The target is the heme-degrading monooxygenase HmoA, from Bacillaceae.

Target sequence: MFLYLLDHKLHIDQSMFVLTNKDKTLYLTETQQAIDPSLLSKEDNSYKVIDGTQLLPSEQHIYVVCNHIPVTQEGMETFEERFQNRARKVEDEPGFVAIRVCRPLNSDTYVIITFWQSEEAFTIWQQSNAYKEAHKKRRTASGIDHQRPEIFPRSSYVNKYHVHHL

Starting minibinder sequence: MTIEERIREAEEELEDLDEIVDYLFGKALSTGKLQDVRAWMKYSDIRDDVAAELRELRERAAA

Folding the sequences together gives this model.
Amino acid sequence: MFLYLLDHKLHIDQSMFVLTNKDKTLYLTETQQAIDPSLLSKEDNSYKVIDGTQLLPSEQHIYVVCNHIPVTQEGMETFEERFQNRARKVEDEPGFVAIRVCRPLNSDTYVIITFWQSEEAFTIWQQSNAYKEAHKKRRTASGIDHQRPEIFPRSSYVNKYHVHHL
Amino acid sequence: MTIEERIREAEEELEDLDEIVDYLFGKALSTGKLQDVRAWMKYSDIRDDVAAELRELRERAAA
Repeated sequence: MFLYLLDHKLHIDQSMFVLTNKDKTLYLTETQQAIDPSLLSKEDNSYKVIDGTQLLPSEQHIYVVCNHIPVTQEGMETFEERFQNRARKVEDEPGFVAIRVCRPLNSDTYVIITFWQSEEAFTIWQQSNAYKEAHKKRRTASGIDHQRPEIFPRSSYVNKYHVHHL
Repeated sequence: MTIEERIREAEEELEDLDEIVDYLFGKALSTGKLQDVRAWMKYSDIRDDVAAELRELRERAAA
């Protein structure tokens, strides 16, 4: 499955979500087959969805959080393996709608998208994480690792949107 | 320490690491800060090491 974040509407027979905040408007669509590149501009972001199977609601306003994480080509396999081993507990949170882990097709930046029934649902989840403490972890004898090369060439960033259907 | 005791300790440690990794994943996605993504990656590595050790212990105990 493919996911596209566009700065313009496409005139095709595809449903599109309109993502808005105070700074910008984007258009999100998902397709089973890749969109013809001639319909895309160089500012458009194309992704392969590597995780996330939940259906998106077609008639509800939802809240969307996009985490953009640049990764070196050498680090992509290692980075993607971490999503395979995660506990997936966010998917059980009240007000959770969907997650999409998106591999970039035309850039170096992954996007992890979470969809929530409301901004309040996301905020409650965010606050619940603030109460958990990371426990100091004793390494086992088998846990002596060589240092891994740095795989993050630039800072990550987050954008948050309210969503309307067209 | 018996192999069964080592297995029990590894199982408890893995349960604790699962909680830590889940917390760090949520923090990374909520803040969008690279330092939180790095922490999530680090503890995911530690969890994978313990999981591999537990698998080896269980194989030895079953032999």

Every structure and every shift in binding described here was computed, and none was checked by measurement.

We began with two binder mutations, F25M and K33S. Phe25, in the first helix, lay against the target's Phe83 and Arg86, while Lys33, in the loop, only grazed its Ser156. The pair was classified as affinity-reducing in the prediction, and the starting design remained the running best. Both new residues kept the old partners, but the binder's Leu34 lost its backbone hydrogen bond to the target's Ser156. A flexible methionine may have been a poorer match for Phe83 than a flat ring.

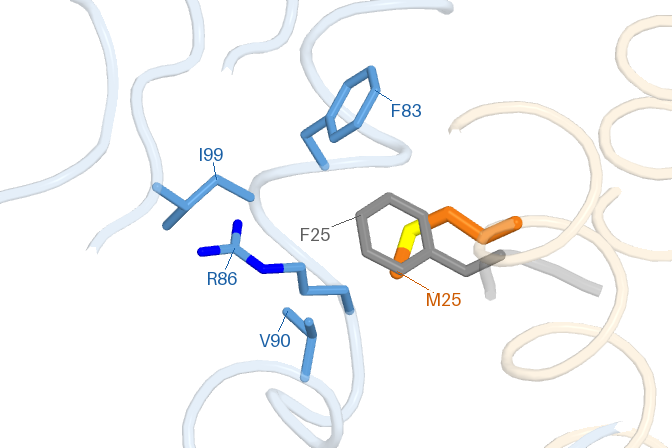
F25M near the target's Phe83 and Arg86, with the old side chain gray, the new one orange and target residues blue. Only one of the repeated predictions is pictured each time, with dashes for its possible hydrogen bonds; a bond that most other predictions lack is treated as absent in the text.

Round two brought I20M and S30L to the first helix. Ile20 had no stable partner, and Ser30 touched the target's Phe122 and Gln126, with a backbone hydrogen bond to the latter. Predicted binding stayed about level, and neither mutation was kept. Met20 reached the target's Lys136, and Leu30 added its Trp125 and Asn129 but lost the hydrogen bond, perhaps an even trade.

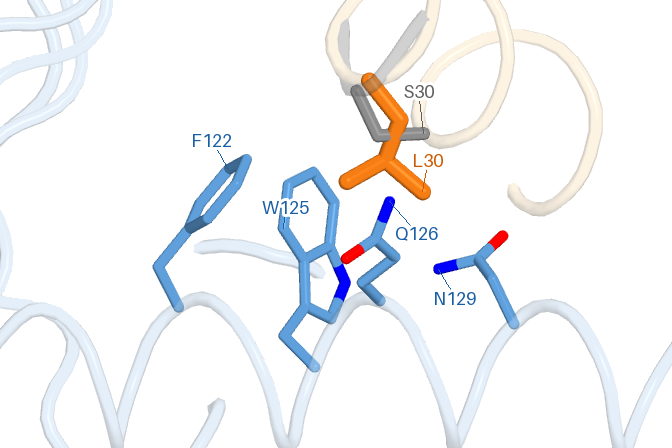
S30L with the target's Phe122, Trp125, Gln126 and Asn129.

Round three paired S30L, at that same serine, with G32N. The loop's Gly32 had made a backbone hydrogen bond to the target's Ser156. With these mutations, the modelled complex seemed more loosely bound. Asn32 kept that bond and reached the target's Asn67, Tyr157 and Val158, but the binder's Leu34 lost its own bond to Ser156. Since leucine had just been tolerated, I suspect the loop needed glycine's conformational freedom.

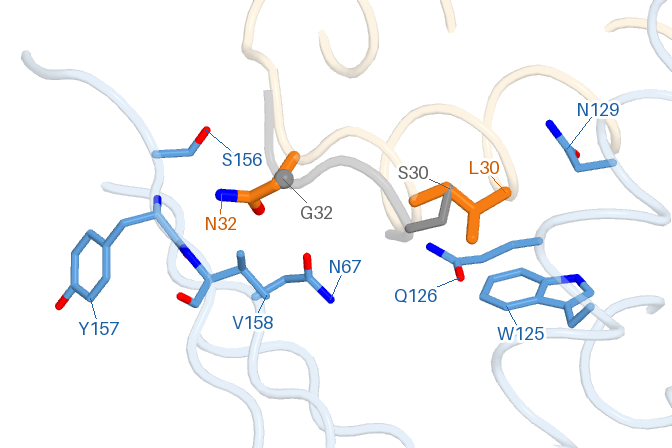
G32N and S30L with the target's Asn67, Trp125, Gln126 and Ser156 to Val158.

Next came E13D and D49G, one in each helix. Glu13 brushed the target's Arg138, and Asp49 its Ser142 and Gly143. In the prediction, this variant behaved much like the running best, which stayed in place. Neither new residue held a contact, suggesting that the old ones had contributed little.

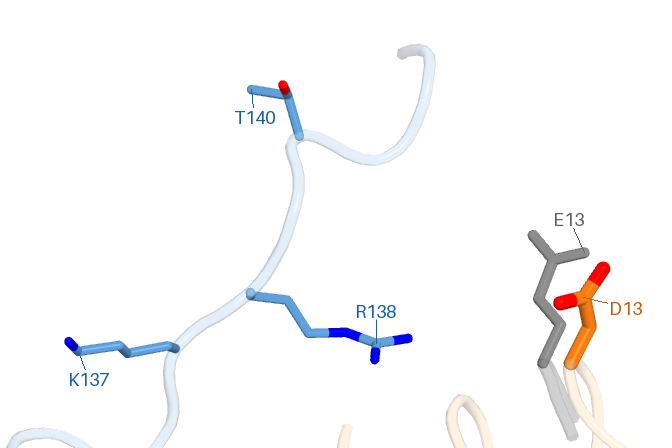
E13D with the target's Lys137, Arg138 and Thr140.

Round five tried L29Y and D45M. Leu29 rested on the target's Asn67 and Ile112, its backbone hydrogen-bonded to Asn67. Asp45, in the second helix, formed salt bridges with the target's Arg82 and Arg148. The computed classification was affinity-reducing. Tyr29 reached further, hydrogen-bonding to the target's Val65, Ile112 and Thr114, but the Asn67 bond went, and Met45 merely lay against the arginines. The bulky ring may have displaced the binder, or the lost bridges may have gone uncompensated.

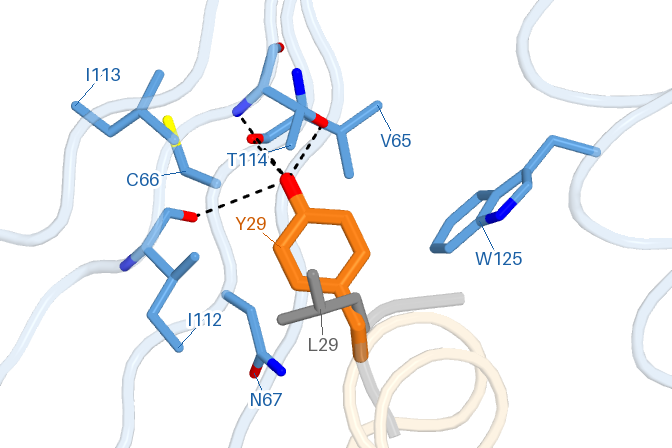
L29Y with the target's Val65, Asn67, Ile112, Thr114 and Trp125.

Round six changed that leucine alone, with L29N, at its seat on the target's Asn67 and Ile112. Predicted binding dropped. Asn29 hydrogen-bonded to Asn67 but left Ile112, and the binder's Phe25 came away from the target's Phe83 and Arg86. In this background, the smaller, polar side chain probably gave up needed hydrophobic packing.

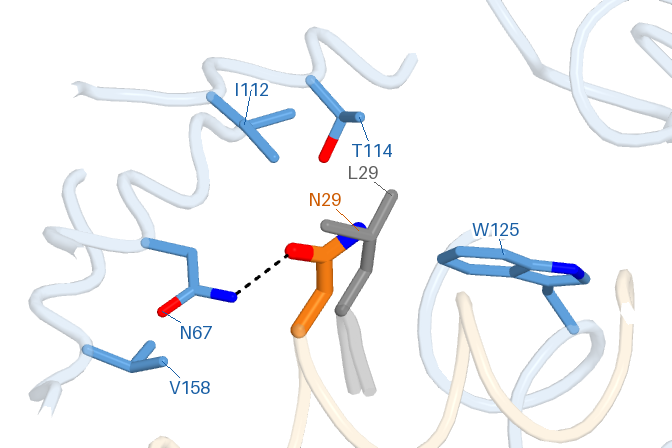
L29N with the target's Asn67, Ile112 and Trp125.

Round seven tested L17M and Y43K. Leu17, in the first helix, had no lasting contact, and Tyr43, in the second, skimmed the target's His135 and Lys137. The modelled complex seemed about as tightly bound, so we still held the starting design. Met17 grazed the target's Thr140 and Lys43 its Ala141, probably too lightly to matter.

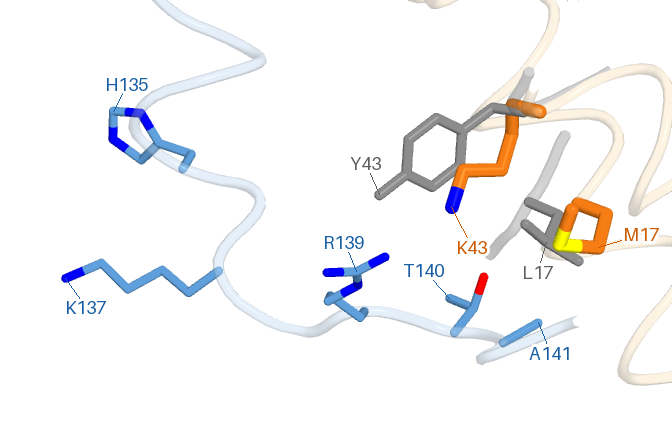
Y43K and L17M with the target's His135, Lys137, Thr140 and Ala141.

Round eight made a single mutation in the first helix, Y23I, where the tyrosine had leaned on the target's Asn129. The variant behaved as an improved binder in the prediction and became the running best. Ile23 nestled against the target's Lys132, Glu133 and Lys136, with a backbone hydrogen bond to Asn129, and the binder's Asp16 and Glu19 formed salt bridges with Lys136. Long charged residues have nonpolar stems, and a compact hydrophobic side chain plausibly fitted among them better than a ring.

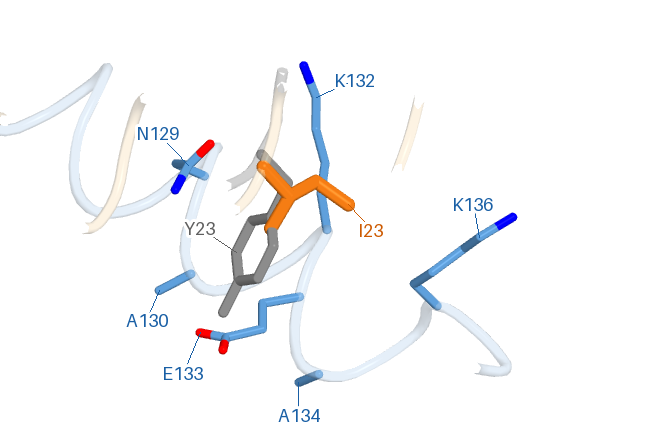
Y23I with the target's Asn129, Lys132, Glu133 and Lys136.

On that design, round nine added Y43E and D45W. Tyr43 now had no firm partner, while Asp45 still bridged the target's Arg82 and Arg148. The pair was classified as affinity-enhancing by the computation, and both were carried forward. Glu43 formed a salt bridge with the target's Arg139. Trp45 lay against its Arg148 and Ile151 and hydrogen-bonded to Thr78. The aspartate's bridges were therefore replaceable, though we cannot say whether the new charge or the broad indole ring mattered more.

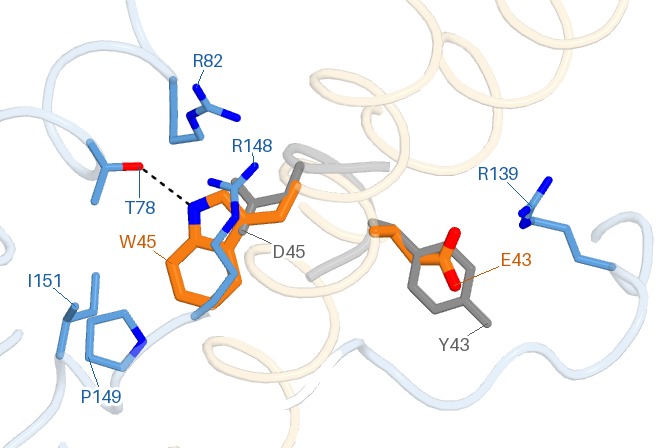
D45W and Y43E with the target's Thr78, Arg139, Arg148 and Ile151.

Round ten tried I23F and K42S. Ile23 sat against the target's Lys132 and Glu133, and Lys42, in the second helix, had no regular contact. Predicted binding fell, and the running best stood. Neither new residue held on to the target. Because only position 23 lost partners, the likelier explanation was that an aromatic ring again fitted poorly there.

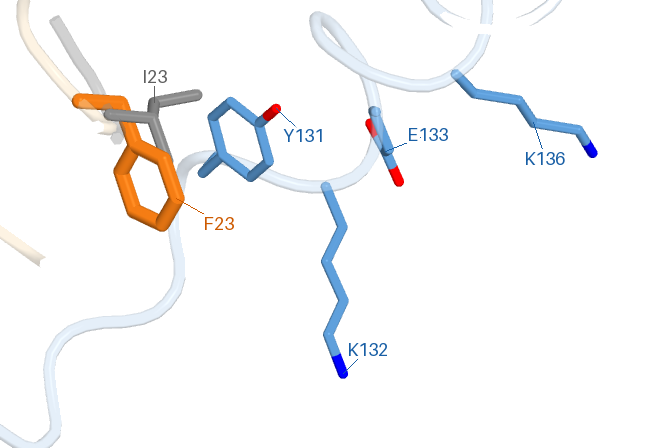
I23F with the target's Tyr131, Lys132, Glu133 and Lys136.

Round eleven combined L29N with V37F. Leu29 touched the target's Asn67, Ile112 and now Trp125, while Val37, in the second helix, touched its Ile69 and Phe152. The modelled complex seemed more tightly bound, and this became the running best. Phe37 kept valine's partners and added the target's Ser156, and the binder's Met41 gained the target's Thr78 and Ile151. This time Asn29 retained both Ile112 and the backbone bond to Asn67. Its earlier setback suggests that the larger ring helped by filling a hydrophobic patch, but the background had also changed, and V37F was never tested alone.

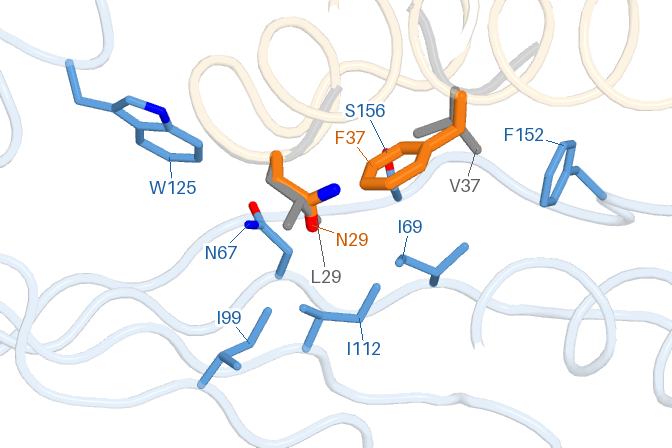
L29N and V37F with the target's Asn67, Ile69, Ile112, Phe152 and Ser156.

Round twelve tested F37L and W45F. Phe37 covered the target's Ile69, Phe152 and Ser156, and Trp45 its Thr78, Arg148 and Ile151. The variant behaved as a compromised binder in the prediction and was set aside. Leu37 no longer reached Ser156. Phe45 lost Ile151 and, lacking the indole nitrogen, the hydrogen bond to Thr78. Either smaller side chain may have left its site underfilled.

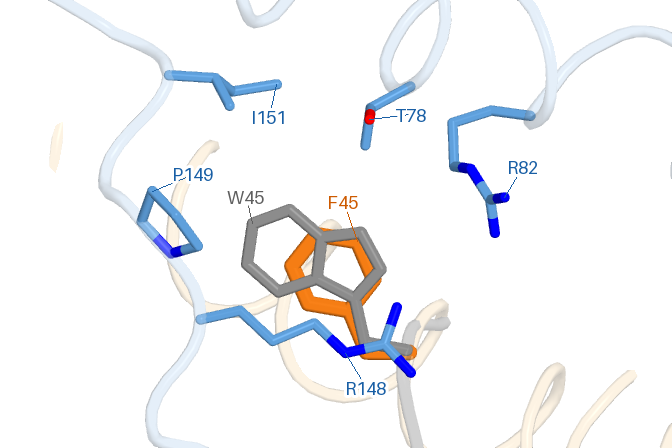
W45F with the target's Thr78, Arg148 and Ile151.

Round thirteen made K27E and S30T in the first helix. Lys27 formed a salt bridge with the target's Glu133. Ser30 touched its Phe122, Trp125 and Gln126 and hydrogen-bonded to Gln126 and Asn129. The computed classification was strongly affinity-reducing. Glu27 found the backbone of the target's Ala130, but now set a negative charge beside Glu133, and Thr30 lost the Asn129 bond. Charge repulsion seems the likelier cause, although threonine's branching could also have strained the helix.

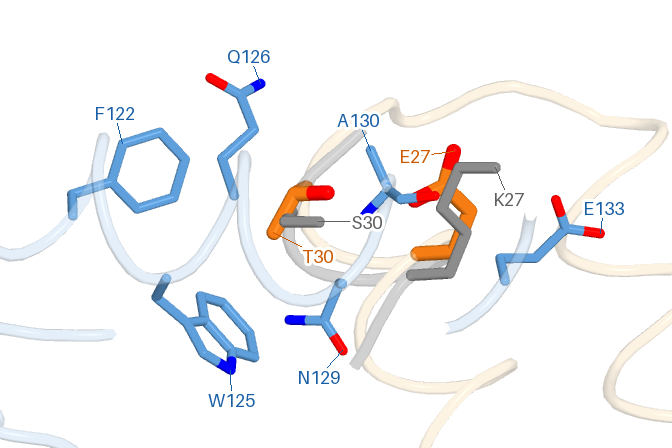
S30T and K27E with the target's Trp125, Gln126, Asn129, Ala130 and Glu133.

Then came N29M and S30F. Asn29 engaged the target's Asn67 and Ile112, and Ser30 still held its hydrogen bonds to the target's Gln126 and Asn129. Predicted binding stayed roughly level, leaving the running best unchanged. Met29 kept the backbone bond to Asn67 and reached the target's Trp125. Phe30 lay on the target's Phe122 and Gln126 without either of serine's bonds. Nonpolar contact may have made up the difference, and those bonds were apparently not essential.

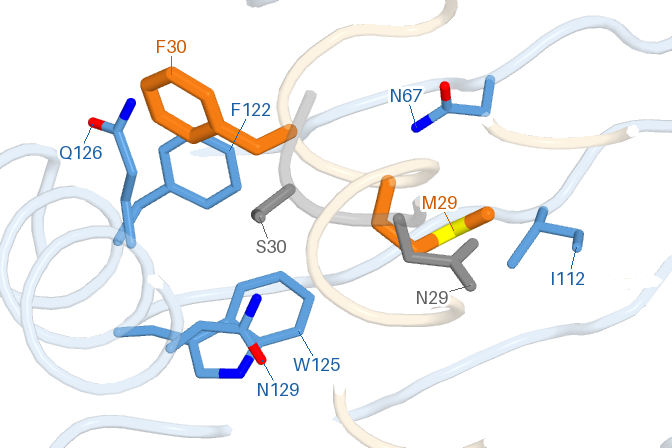
S30F and N29M with the target's Asn67, Ile112, Phe122, Trp125 and Gln126.

Round fifteen tried E13L and E19K, both in the first helix. Glu13 only brushed the target's Ser142, and Glu19 its Lys137. The modelled complex seemed about as tightly bound, and neither mutation was adopted. Neither replacement had a stable contact. Even a charge reversal passed here, presumably because it lay at the fringe of the interface.

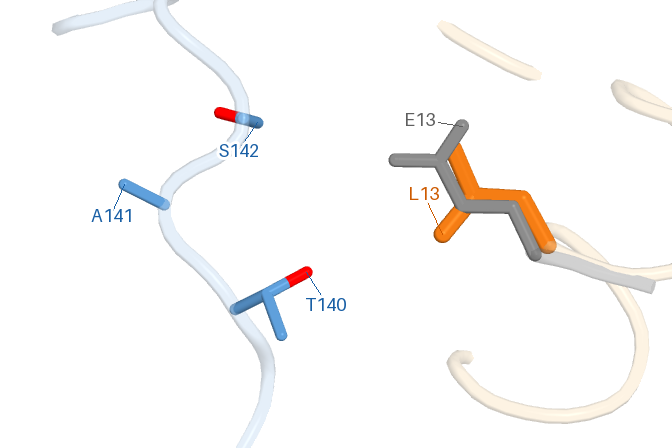
E13L with the target's Thr140, Ala141 and Ser142.

Round sixteen introduced F37A and M41K in the second helix. Phe37 lay on the target's Ile69, Phe152 and Ser156, and Met41 among its Thr78, Phe79, Arg82, Ile151 and Phe152. In the prediction, the variant behaved as a severely compromised binder. Ala37 retained only Phe152. Lys41 touched Phe79 and Phe152 and hydrogen-bonded to the Phe79 backbone, but lost the rest. Together, the mutations probably hollowed out a hydrophobic cluster and pushed a charge into it.

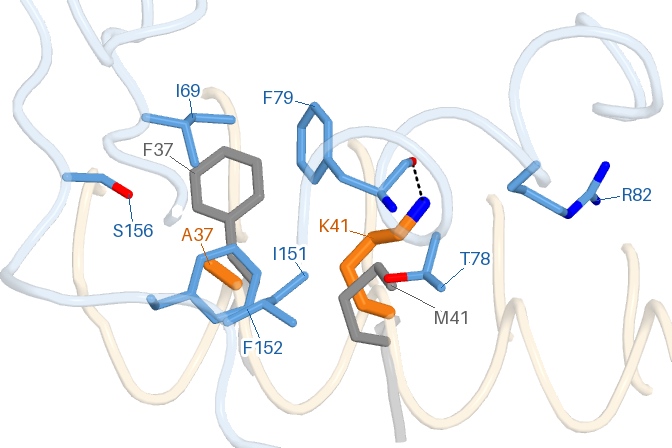
M41K and F37A with the target's Ile69, Thr78, Phe79, Ile151 and Phe152.

Round seventeen made G32H and S44L. Gly32 was hydrogen-bonded through its backbone to the target's Ser156, as was Ser44, in the second helix, to the target's Arg82. The prediction classified the pair as strongly affinity-reducing. His32 kept its bond and added the target's Asn67 and Val158, but the binder's Asn29 lost its hold on Asn67 and Ile112. Leu44 still touched Arg82, without the bond. As with asparagine, a side chain at position 32 may have crowded its neighbours, though Leu44 could share the blame.

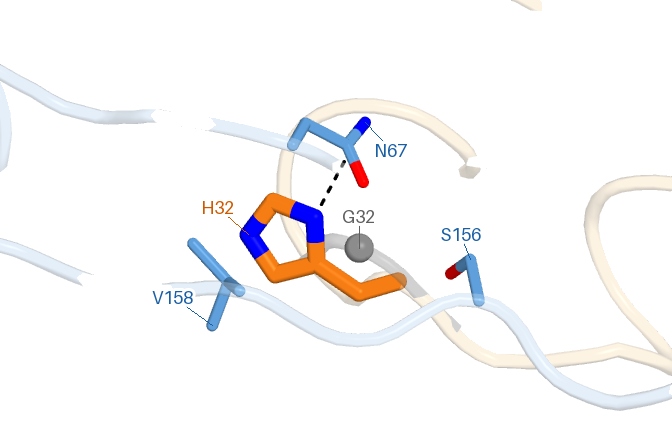
G32H with the target's Asn67, Ser156 and Val158.

Round eighteen tested E19D and I23P. Glu19 grazed the target's Lys137, and Ile23 lay against its Lys132, Glu133 and Lys136. Predicted binding dropped sharply. Asp19 gained a salt bridge with the target's Lys89, but Pro23 kept only Lys132. Proline cannot donate the backbone hydrogen bond a helix needs, so it probably distorted the first helix as well as shedding contacts.

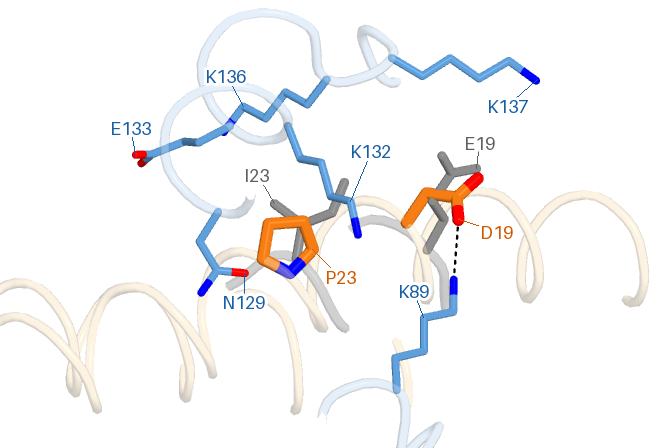
I23P and E19D with the target's Lys89, Lys132, Glu133 and Lys136.

The best design overall was the one from round eleven, carrying Y23I, L29N, V37F, Y43E and D45W. It was predicted to bind far better than the start, with a confidently modelled interface.

Final sequence: MTIEERIREAEEELEDLDEIVDILFGKANSTGKLQDFRAWMKESWIRDDVAAELRELRERAAA

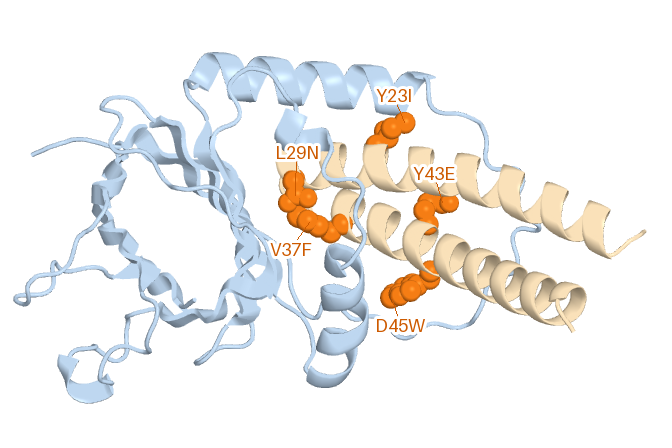
The whole final complex, with the target pale blue, the binder pale orange and the side chains that differ from the start as orange spheres.

So what did this target want? The predictions favored a well-filled hydrophobic centre, with the binder's Phe37 on the target's Ile69 and Phe152, and its Met41 and Trp40 against the target's Phe79 and Arg82. They favored the binder's Phe25 against the target's Phe83, and a tryptophan at binder position 45 that could both cover the target's Arg148 and Ile151 and hydrogen-bond to Thr78. At binder position 23, they preferred compact isoleucine against the target's Lys132, Glu133 and Lys136.

Around that centre, the predictions favored complementary charges, with the binder's Lys27 facing the target's Glu133 and its Glu43 facing the target's Arg139. They also favored glycine at binder position 32, its backbone bonded to the target's Ser156. Binder positions 29 and 30 depended on context, and 13 and 19 looked forgiving.

The things to avoid, on these predictions, were smaller residues at binder positions 37 and 45, a positive charge at 41, a negative one at 27, an aromatic or proline at 23, and added bulk at 32. Most of that evidence came from paired mutations, so it speaks more firmly about combinations than about any single residue.